# Shaping a minibinder for a bacterial NYN domain-containing protein

A histidine marks one end of the binding site on this bacterial NYN domain-containing protein. From there the site runs across helices bearing hydrophobic and acidic side chains toward a region of strands and loops.

Target sequence: MDRCAVFIDGGYVAKLLSNNFDGARIDYSKFVQHVLQGSDVLRTYYYDCPPYQSSHPTEEEAQRFAGKEKFFNALSRLPRFQVRQGKLERRGTAPNFVFQQKRVDILLGVDMVELAATRQIQKAILIAGDSDFVPAIEAVKRHGVLTVLWHGPHIRGPGNTVHDELWDQFDERFEIDLAVVAGSAPQQSR

Starting binder, 63 residues: DEYLIVVYPAEEAAKEIKELKRVARVLSKHFPGKVREYEKEIDGYKAYILEWNGEVVYPVFAE

Folding the sequences together gives this model.
């Protein structure tokens, strides 16, 4: 029985929706059903970080943190969804703070390789665009797992959302375009 | 450059260290020679460190 897993780089999707789709929102259950294309799913893994929050948070920081927590809780209640959280680490000194998400990316890659190596899946679907995932994909392929990439616009110049090095590694590649985003729109609240 | 250090209580630290060891095991198996795992004292805290290609990617600081 062929089973697949879906691996979502949450930061990538958030940036994609903000930068390339005018801040559109998506229902992740609808989106995942679309990218599965009828495949039997073991589990969907969503990787993200909570927003930065100091030990003495401002009102804005507290509200952003609480909102993100509610979002993560909602995702974790979806059937066969698992949220994996990293830590958003601040680097530098004020006012030159830079936030990093390195732990989340390595966790995603490791989970993918582990599931492939233990033969729990025969197909891996990644939603990401960063070439940092290339070594993980190479390892997944060596275990005989079919690799599928869903990515935003793949164009020359501004607005590109996927590195060629990543794109070239996958067995199958699909674009998240406006039709996909619109088809994944949340239901209107009652 | 300064790091924001998140220090875990003992129970949470044990959970995070277990995850670090899983990550290190998988990386070492599939990418031999590219992973280092060690403990170090940093700023008075016990740090459990995972390096990938010489870069720290998974620090855990414990009380």
């Amino acid at each position: 029985m062929d089973r697949c897993a879906v691996f979502i780089d949450g930061g990538y999707v958030a940036k994609l929706l903000s930068n390339n789709f005018d801040g559109a929102r998506i229902d992740y259950s609808k989106f995942v059903q679309h990218v599965l294309q009828g495949s039997d799913v073991l589990r969907t893994y969503y990787y993200d970080c909570p927003p930065y929050q100091s030990s003495h948070p401002t009102e804005e920081e507290a509200q952003r943190f609480a909102g993100k927590e509610k979002f993560f809780n909602a995702l974790s209640r979806l059937p066969r969804f698992q949220v994996r959280q990293g830590k958003l680490e601040r680097r530098g000194t004020a006012p030159n703070f830079v936030f990093q998400q390195k732990r989340v990316d390595i966790l995603l890659g490791v989970d993918m390789v582990e599931l492939a190596a233990t033969r729990q899946i025969q197909k891996a679907i990644l939603i990401a665009g960063d070439s940092d995932f290339v070594p993980a994909i190479e390892a997944v392929k060596r275990h005989g797992v079919l690799t599928v990439l869903w990515h935003g616009p793949h164009i020359r110049g501004p607005g590109n959302t996927v590195h060629d090095e990543l794109w070239d590694q996958f067995d199958e590649r699909f674009e998240i375009d406006l039709a996909v985003v619109a088809g994944s729109a949340p239901q209107q609240s009652r | 450059d300064e790091y924001l250090i998140v220090v875990y209580p003992a129970e949470e630290a044990a959970k995070e260290i277990k995850e670090l060891k899983r990550v290190a095991r998988v990386l070492s198996k599939h990418f031999p020679g590219k992973v280092r795992e060690y403990e170090k004292e940093i700023d008075g805290y016990k740090a459990y460190i995972l390096e990938w290609n010489g870069e720290v990617v998974y620090p855990v600081f414990a009380e």

All structures and binding effects here come from computed models of the complex, not from measurement. Each mutant is built on and compared with the parent sequence, the best design up to that point.

## E19->Q/V26->W

Problem: What happens when binder helix 1 takes E19->Q/V26->W?

Solution: Computed binding goes down sharply. In the parent sequence, E19 forms a salt bridge with target R84, and V26 nestles against target V110, V113 and E114. The mutant cannot be placed reliably on the target. Tryptophan may be too bulky here, but neither mutation is tested alone.

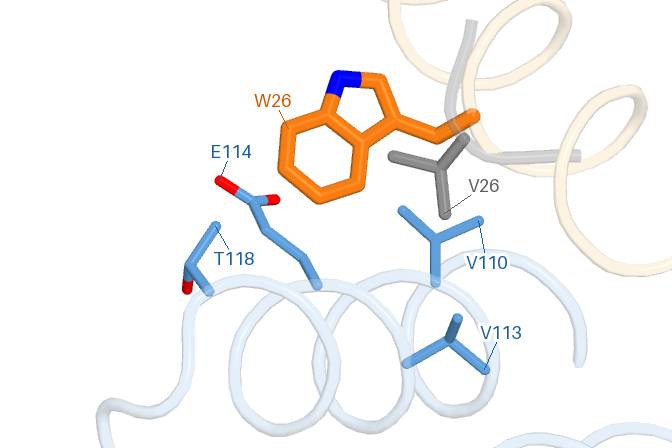
V26->W beside target V110, V113 and E114, with the old side chain gray, the new one orange and target residues blue. These views use one predicted model apiece and draw its polar contacts as dashes; only those that persist from model to model count as bonds in the text.

## R22->N

Problem: How does R22->N, a short, neutral replacement in helix 1, fare?

Solution: It is predicted to diminish binding. Binder R22 forms salt bridges with target D111 and E114, despite lying near the target's positive R84. With asparagine, no dependable binding arrangement emerges, suggesting that the acidic pair needs a positive partner.

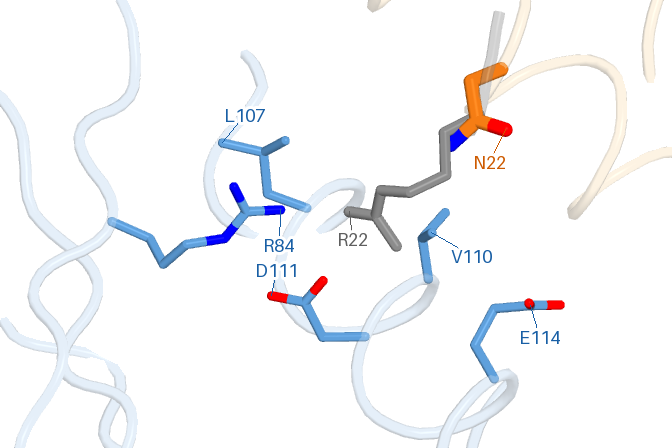
R22->N near target R84, D111 and E114.

## R22->Q

Problem: What does the longer amide of R22->Q do at the same position?

Solution: The mutant comes out far behind in the prediction. Glutamine cannot reproduce the salt bridges to target D111 and E114, and the binder's placement is again uncertain. Together, the two amides suggest that polarity cannot stand in for arginine's charge and reach.

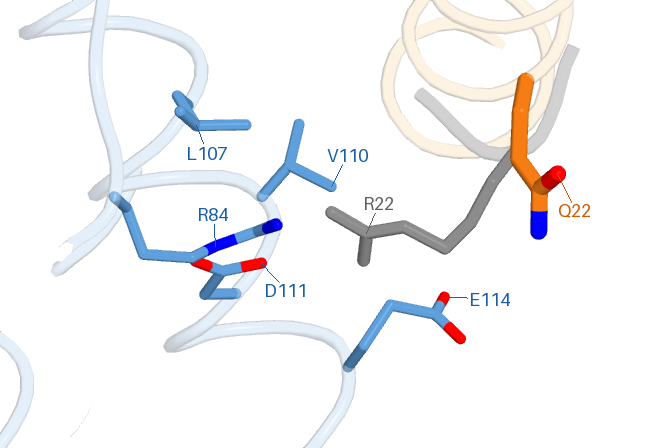
R22->Q near target R84, D111 and E114.

## F31->L

Problem: What follows from F31->L, in the loop after helix 1?

Solution: The modelled interaction gets stronger. Leucine rests on target P135 as phenylalanine did, while neighboring binder H30 gains contact with target A117 and a backbone hydrogen bond with target R142. The smaller side chain may let the helix end settle closer. F31->L joins the parent sequence.

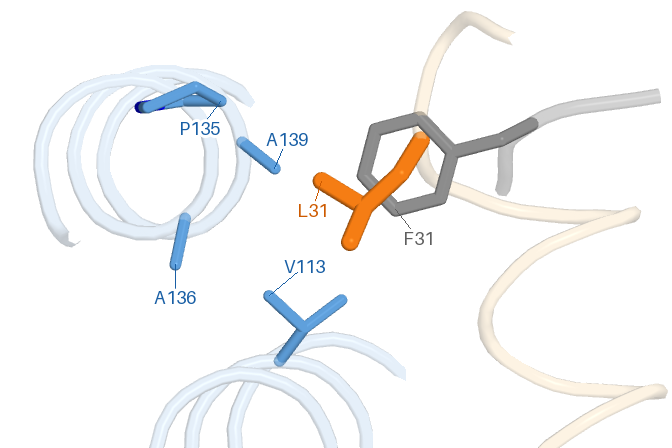
F31->L among target V113, P135, A136 and A139.

## L4->P/W52->H

Problem: How does L4->P/W52->H, in the opening loop and strand 2, compare?

Solution: The pair is computed to be favorable. In the parent sequence, L4 only brushes target V98 and F99, and P4 instead grazes target Q53. Binder H52 makes less contact with target I106 than tryptophan did.

The binder shifts, so that its Y3 leaves target R91 for Y52, its L27 meets target I106, and its L31 reaches target V113. This repacking may explain the gain, though neither mutation can be credited alone. Both are carried forward.

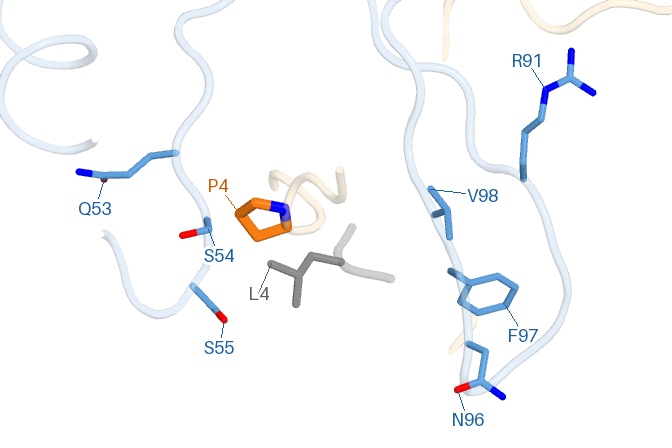
L4->P with target Q53, R91 and V98.

## E16->K/E19->Q/F61->I

Problem: What is the effect of E16->K/E19->Q/F61->I, spanning helix 1 and strand 3?

Solution: The modelled interaction gets much weaker. Binder E16 and E19 had salt bridges to target K87 and R84, respectively, and F61 skimmed target F99. None of the replacements holds a contact, and binder Y58 and P59 also come off target K87. Making the helix more positive beside these basic residues is a plausible cause.

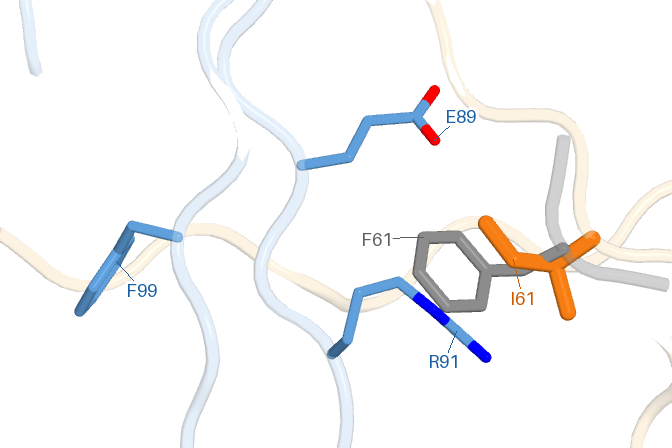
F61->I near target E89, R91 and F99.

## E19->G/L31->R

Problem: Where does E19->G/L31->R, in helix 1 and the following loop, leave the design?

Solution: It comes out far behind in the prediction, with no trustworthy placement. Glycine removes the acid that paired with target R84 and may loosen the helix. Arginine puts a charge where leucine lay against the target's nonpolar V113, P135 and A136. Either could be responsible.

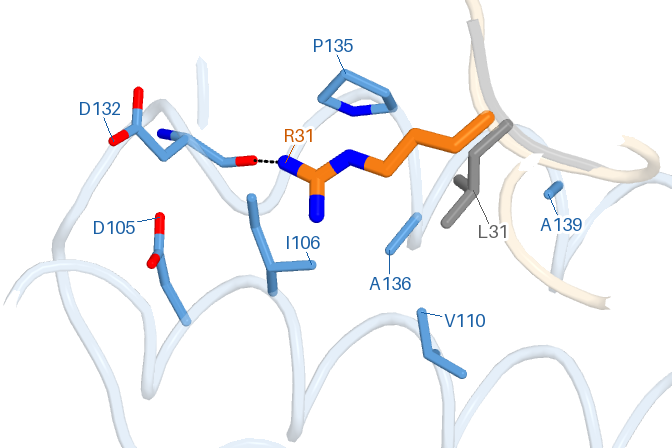
L31->R with target V110, D132, P135 and A136.

## E2->Q/E19->R

Problem: What happens when E2->Q/E19->R replaces acids in the opening loop and helix 1?

Solution: Computed binding goes down. Binder position 2 only grazes target Y52, before and after. R19 finds no lasting partner where glutamate paired with target R84, and binder L31 loses target V113. Repulsion between the two arginines may contribute.

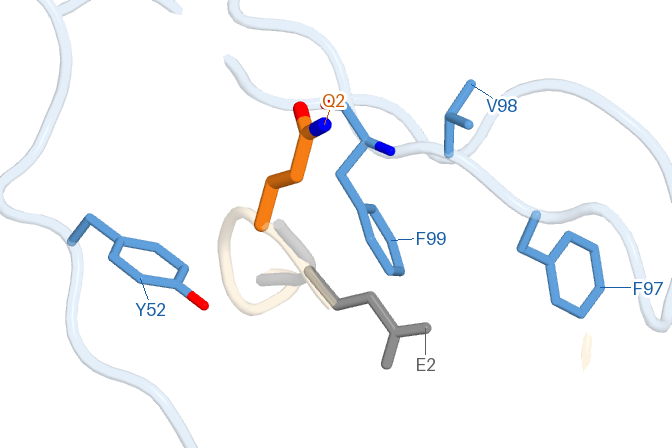
E2->Q near target Y52, F97 and F99.

## V57->T/F61->Y

Problem: V57->T/F61->Y adds hydroxyl groups to strand 3. What results?

Solution: The combination is computed to be unfavorable. Binder V57 sat against target R103 and I106, which threonine merely skims, and position 61 trades a faint contact with target F99 for one with E89. As the binder moves, its E16 switches from target K87 to R103, its R22 stops packing against target E114, and its L31 leaves target A136. A polar group may suit the surface at target I106 poorly.

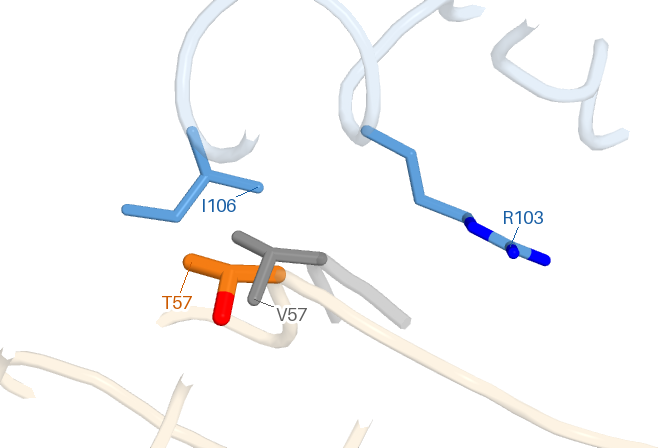
V57->T beside target R103 and I106.

## P4->K/E19->D/F61->Y

Problem: How does P4->K/E19->D/F61->Y, across the opening loop, helix 1 and strand 3, fare?

Solution: It is predicted to boost binding. Binder K4 lies against target F65, whereas proline only brushed target Q53. Binder Y61 replaces a glancing contact at target F99 with packing against target E89 and R90 and a hydrogen bond to the R90 backbone.

Binder D19 stays negative but loses the salt bridge to target R84, so that bridge appears dispensable here. The new contacts may account for the gain, in unknown shares. All three mutations enter the parent sequence.

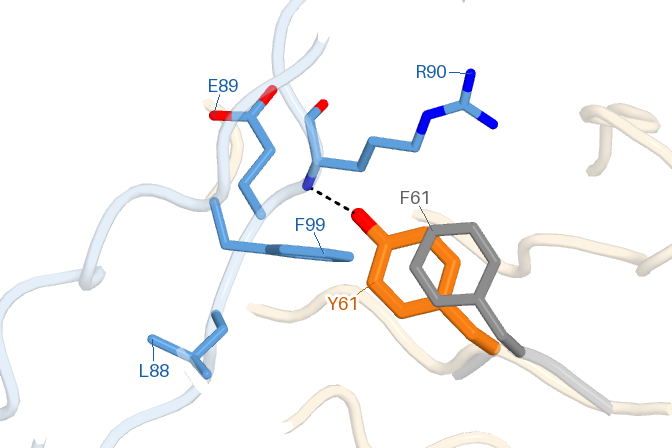
F61->Y with target L88, E89, R90 and F99.

## Y3->F/D43->Q

Problem: What comes of Y3->F/D43->Q, which removes a hydroxyl from one loop and a charge from another?

Solution: The modelled interaction gets weaker. Binder Y3 fitted against target Y52, L88 and F99, while F3 only skims target V98 and F99. Binder Q43 gives up aspartate's salt bridge to target R90, and binder Y61 slips off target E89. Both mutated positions lose contacts, so either may matter.

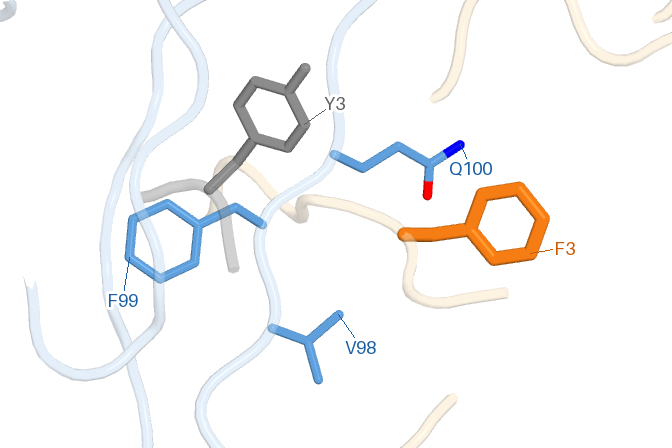
Y3->F near target V98, F99 and Q100, with the old binder overlaid on the new pose.

## R36->K/I42->V

Problem: What do the conservative strand 1 mutations R36->K/I42->V do?

Solution: Computed binding stays about level. Binder position 36 has no persistent contact either way, and position 42 moves from target R90 to R91. Binder E2 gains a backbone hydrogen bond with target S55, perhaps offsetting the lost contacts of binder D43 with target R90 and binder Y58 with target L107. The parent sequence stands.

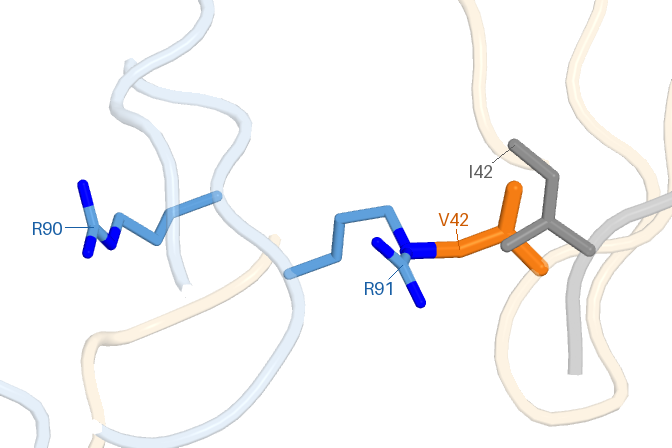
I42->V beside target R90 and R91.

## I42->V

Problem: What does I42->V do alone?

Solution: The prediction is essentially unchanged. The shorter valine scarcely reaches target R90, while binder R25 picks up a salt bridge to target E114. Isoleucine's packing against R90 seems to add little, and the mutation is not kept.

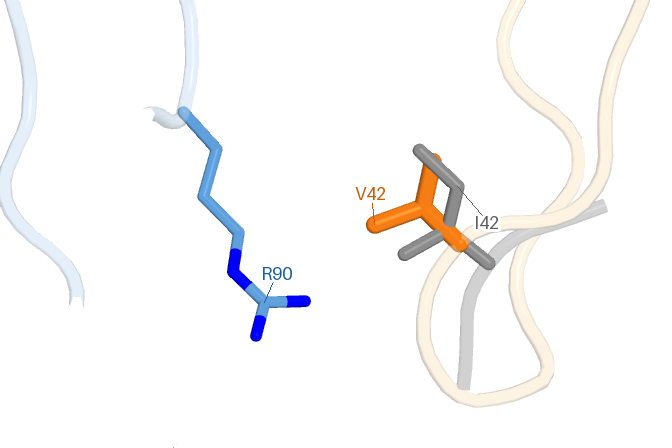
I42->V next to target R90.

## E39->T/I42->V

Problem: How does another strand 1 pair, E39->T/I42->V, compare?

Solution: It is computed to be roughly neutral. Binder position 39 stays off the interface, and V42 leaves target R90. The binder shifts, parting its I5 from target F99 and breaking its D43 salt bridge to target R90. The contacts do not explain why this costs so little. Neither mutation is retained.

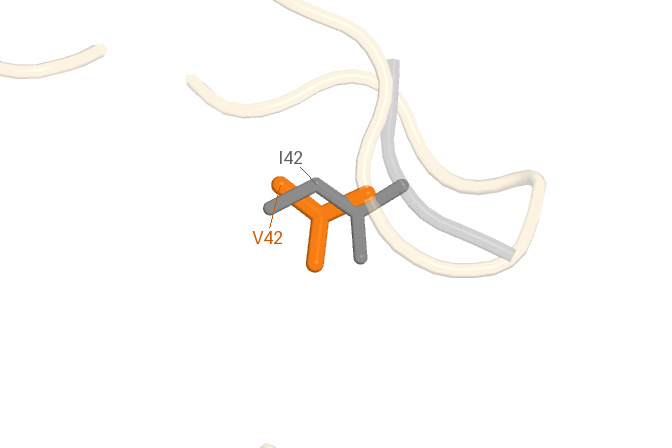
I42->V with the old binder overlaid on the new pose and no target residue close enough to draw.

## K4->P/R36->K

Problem: What happens with K4->P/R36->K, which returns proline to the opening loop?

Solution: The mutant comes out behind in the prediction. Binder P4 contacts target L88, where lysine reached target F65, and binder position 36 still has no partner. Since R36->K was part of a neutral mutant earlier, losing K4 is the likelier cause.

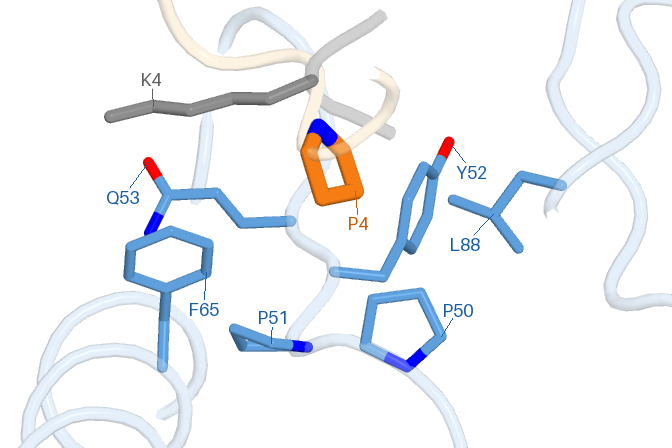
K4->P among target Y52, Q53, F65 and L88.

## I5->P

Problem: What does proline do one position along, in I5->P?

Solution: The modelled interaction holds about steady. Binder I5 leans on target F99 and proline does not, so that contact appears expendable. The parent sequence keeps isoleucine.

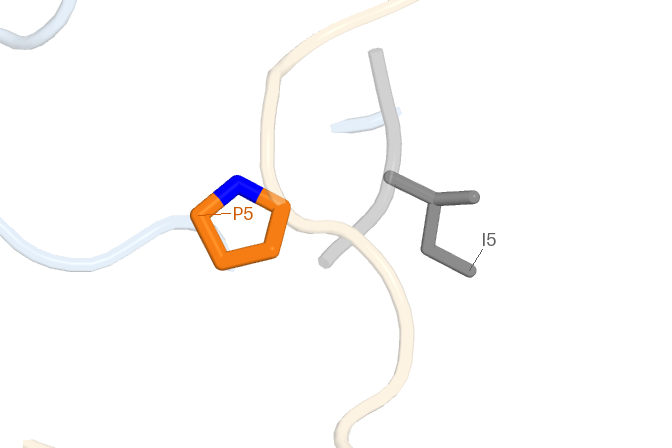
I5->P with the old binder overlaid on the new pose and no target residue within drawing distance.

## K4->F/R25->L/V57->T

Problem: How does K4->F/R25->L/V57->T, in the opening loop, helix 1 and strand 3, turn out?

Solution: It is predicted to diminish binding. Binder position 4 moves from target F65 to R90, and position 25 has no stable contact before or after. Binder T57 hydrogen-bonds to target R103 but gives up valine's packing against target I106. Binder Y3, I5 and Y58 also lose target Y52, F99 and L107, respectively. The new hydrogen bond apparently cannot repay so much lost packing.

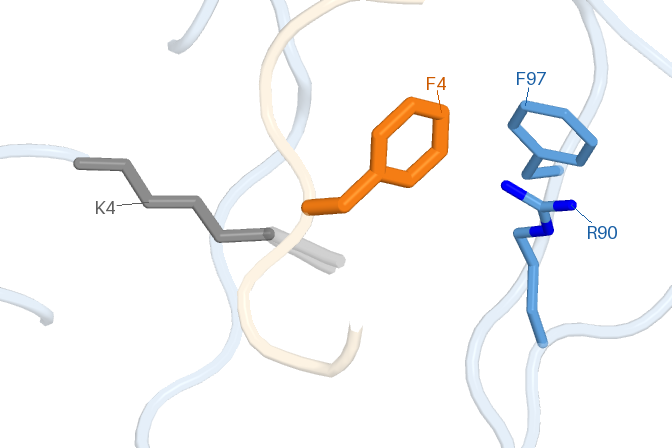
K4->F near target R90 and F97, with the old binder overlaid on the new pose.

## V26->K/Y61->R

Problem: What follows when V26->K/Y61->R adds positive charges to helix 1 and strand 3?

Solution: Computed binding goes down steeply, and no reliable complex is predicted. Binder V26 covered target V110, V113 and E114, while Y61 held target E89 and R90. Lysine may be costly to bury against valines, and arginine may be repelled by target R90, but the effects cannot be separated.

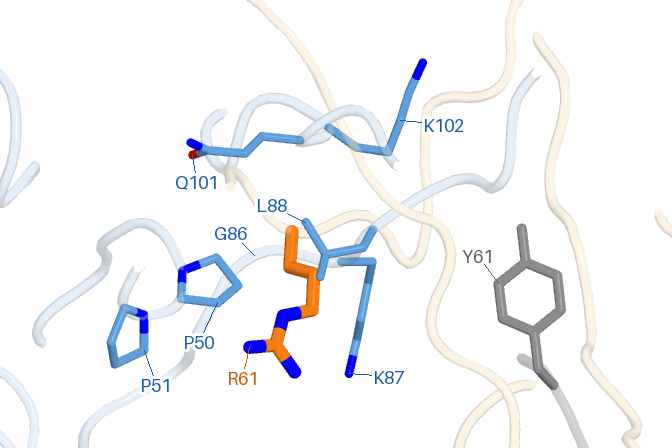
Y61->R near target K87, L88 and K102, with the mutant overlaid on the earlier design's pose.

## The best design

The best design comes from the P4->K/E19->D/F61->Y mutant and differs from the start by L4->K/E19->D/F31->L/W52->H/F61->Y. It comes out far ahead of the starting binder in the prediction, and its interface is modelled with confidence.

Final sequence: DEYKIVVYPAEEAAKEIKDLKRVARVLSKHLPGKVREYEKEIDGYKAYILEHNGEVVYPVYAE

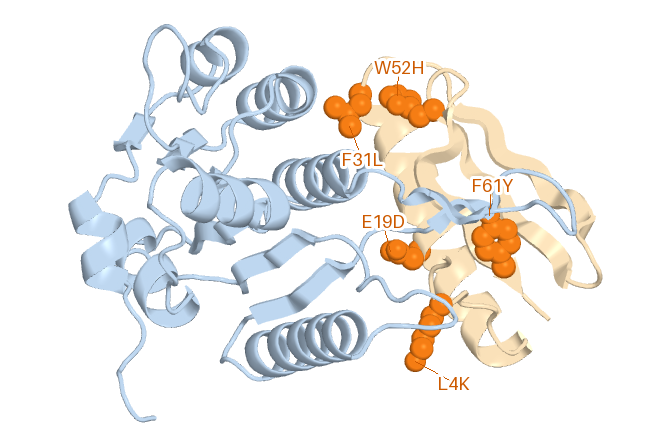
The whole final complex, with the target pale blue, the binder pale orange and side chains that differ from the start as orange spheres.

## What this target wants from a binder

The predictions favor modest aliphatic side chains against the target's helices. Binder V23, V26, L27, L31 and V57 cover target I106, V110, V113, P135 and A136, and leucine is preferred to phenylalanine at position 31. Around this patch, binder R22 pairs with target D111 and E114, binder E16 pairs with target K87, and binder H30 hydrogen-bonds to target R142 and H143.

Toward the target's strands and loops, the favored design uses tyrosines, which offer both a flat packing surface and a hydroxyl. Binder Y3 meets target Y52, L88 and F99, binder Y58 meets target K87 and L107, and binder Y61 meets target E89 and R90. The long side chain of binder K4 reaches target F65. An acid at binder position 19 appears preferable even without a salt bridge, although that position is never changed alone. Binder positions 5, 36, 39 and 42 look tolerant of the substitutions tried.

The predictions argue most directly against neutral amides at binder position 22. With less certainty, because the mutations come in combinations, they also disfavor bulk or charge at 26, positive charge at 16, 19, 31 or 61, threonine at 57, and giving up Y3 or K4.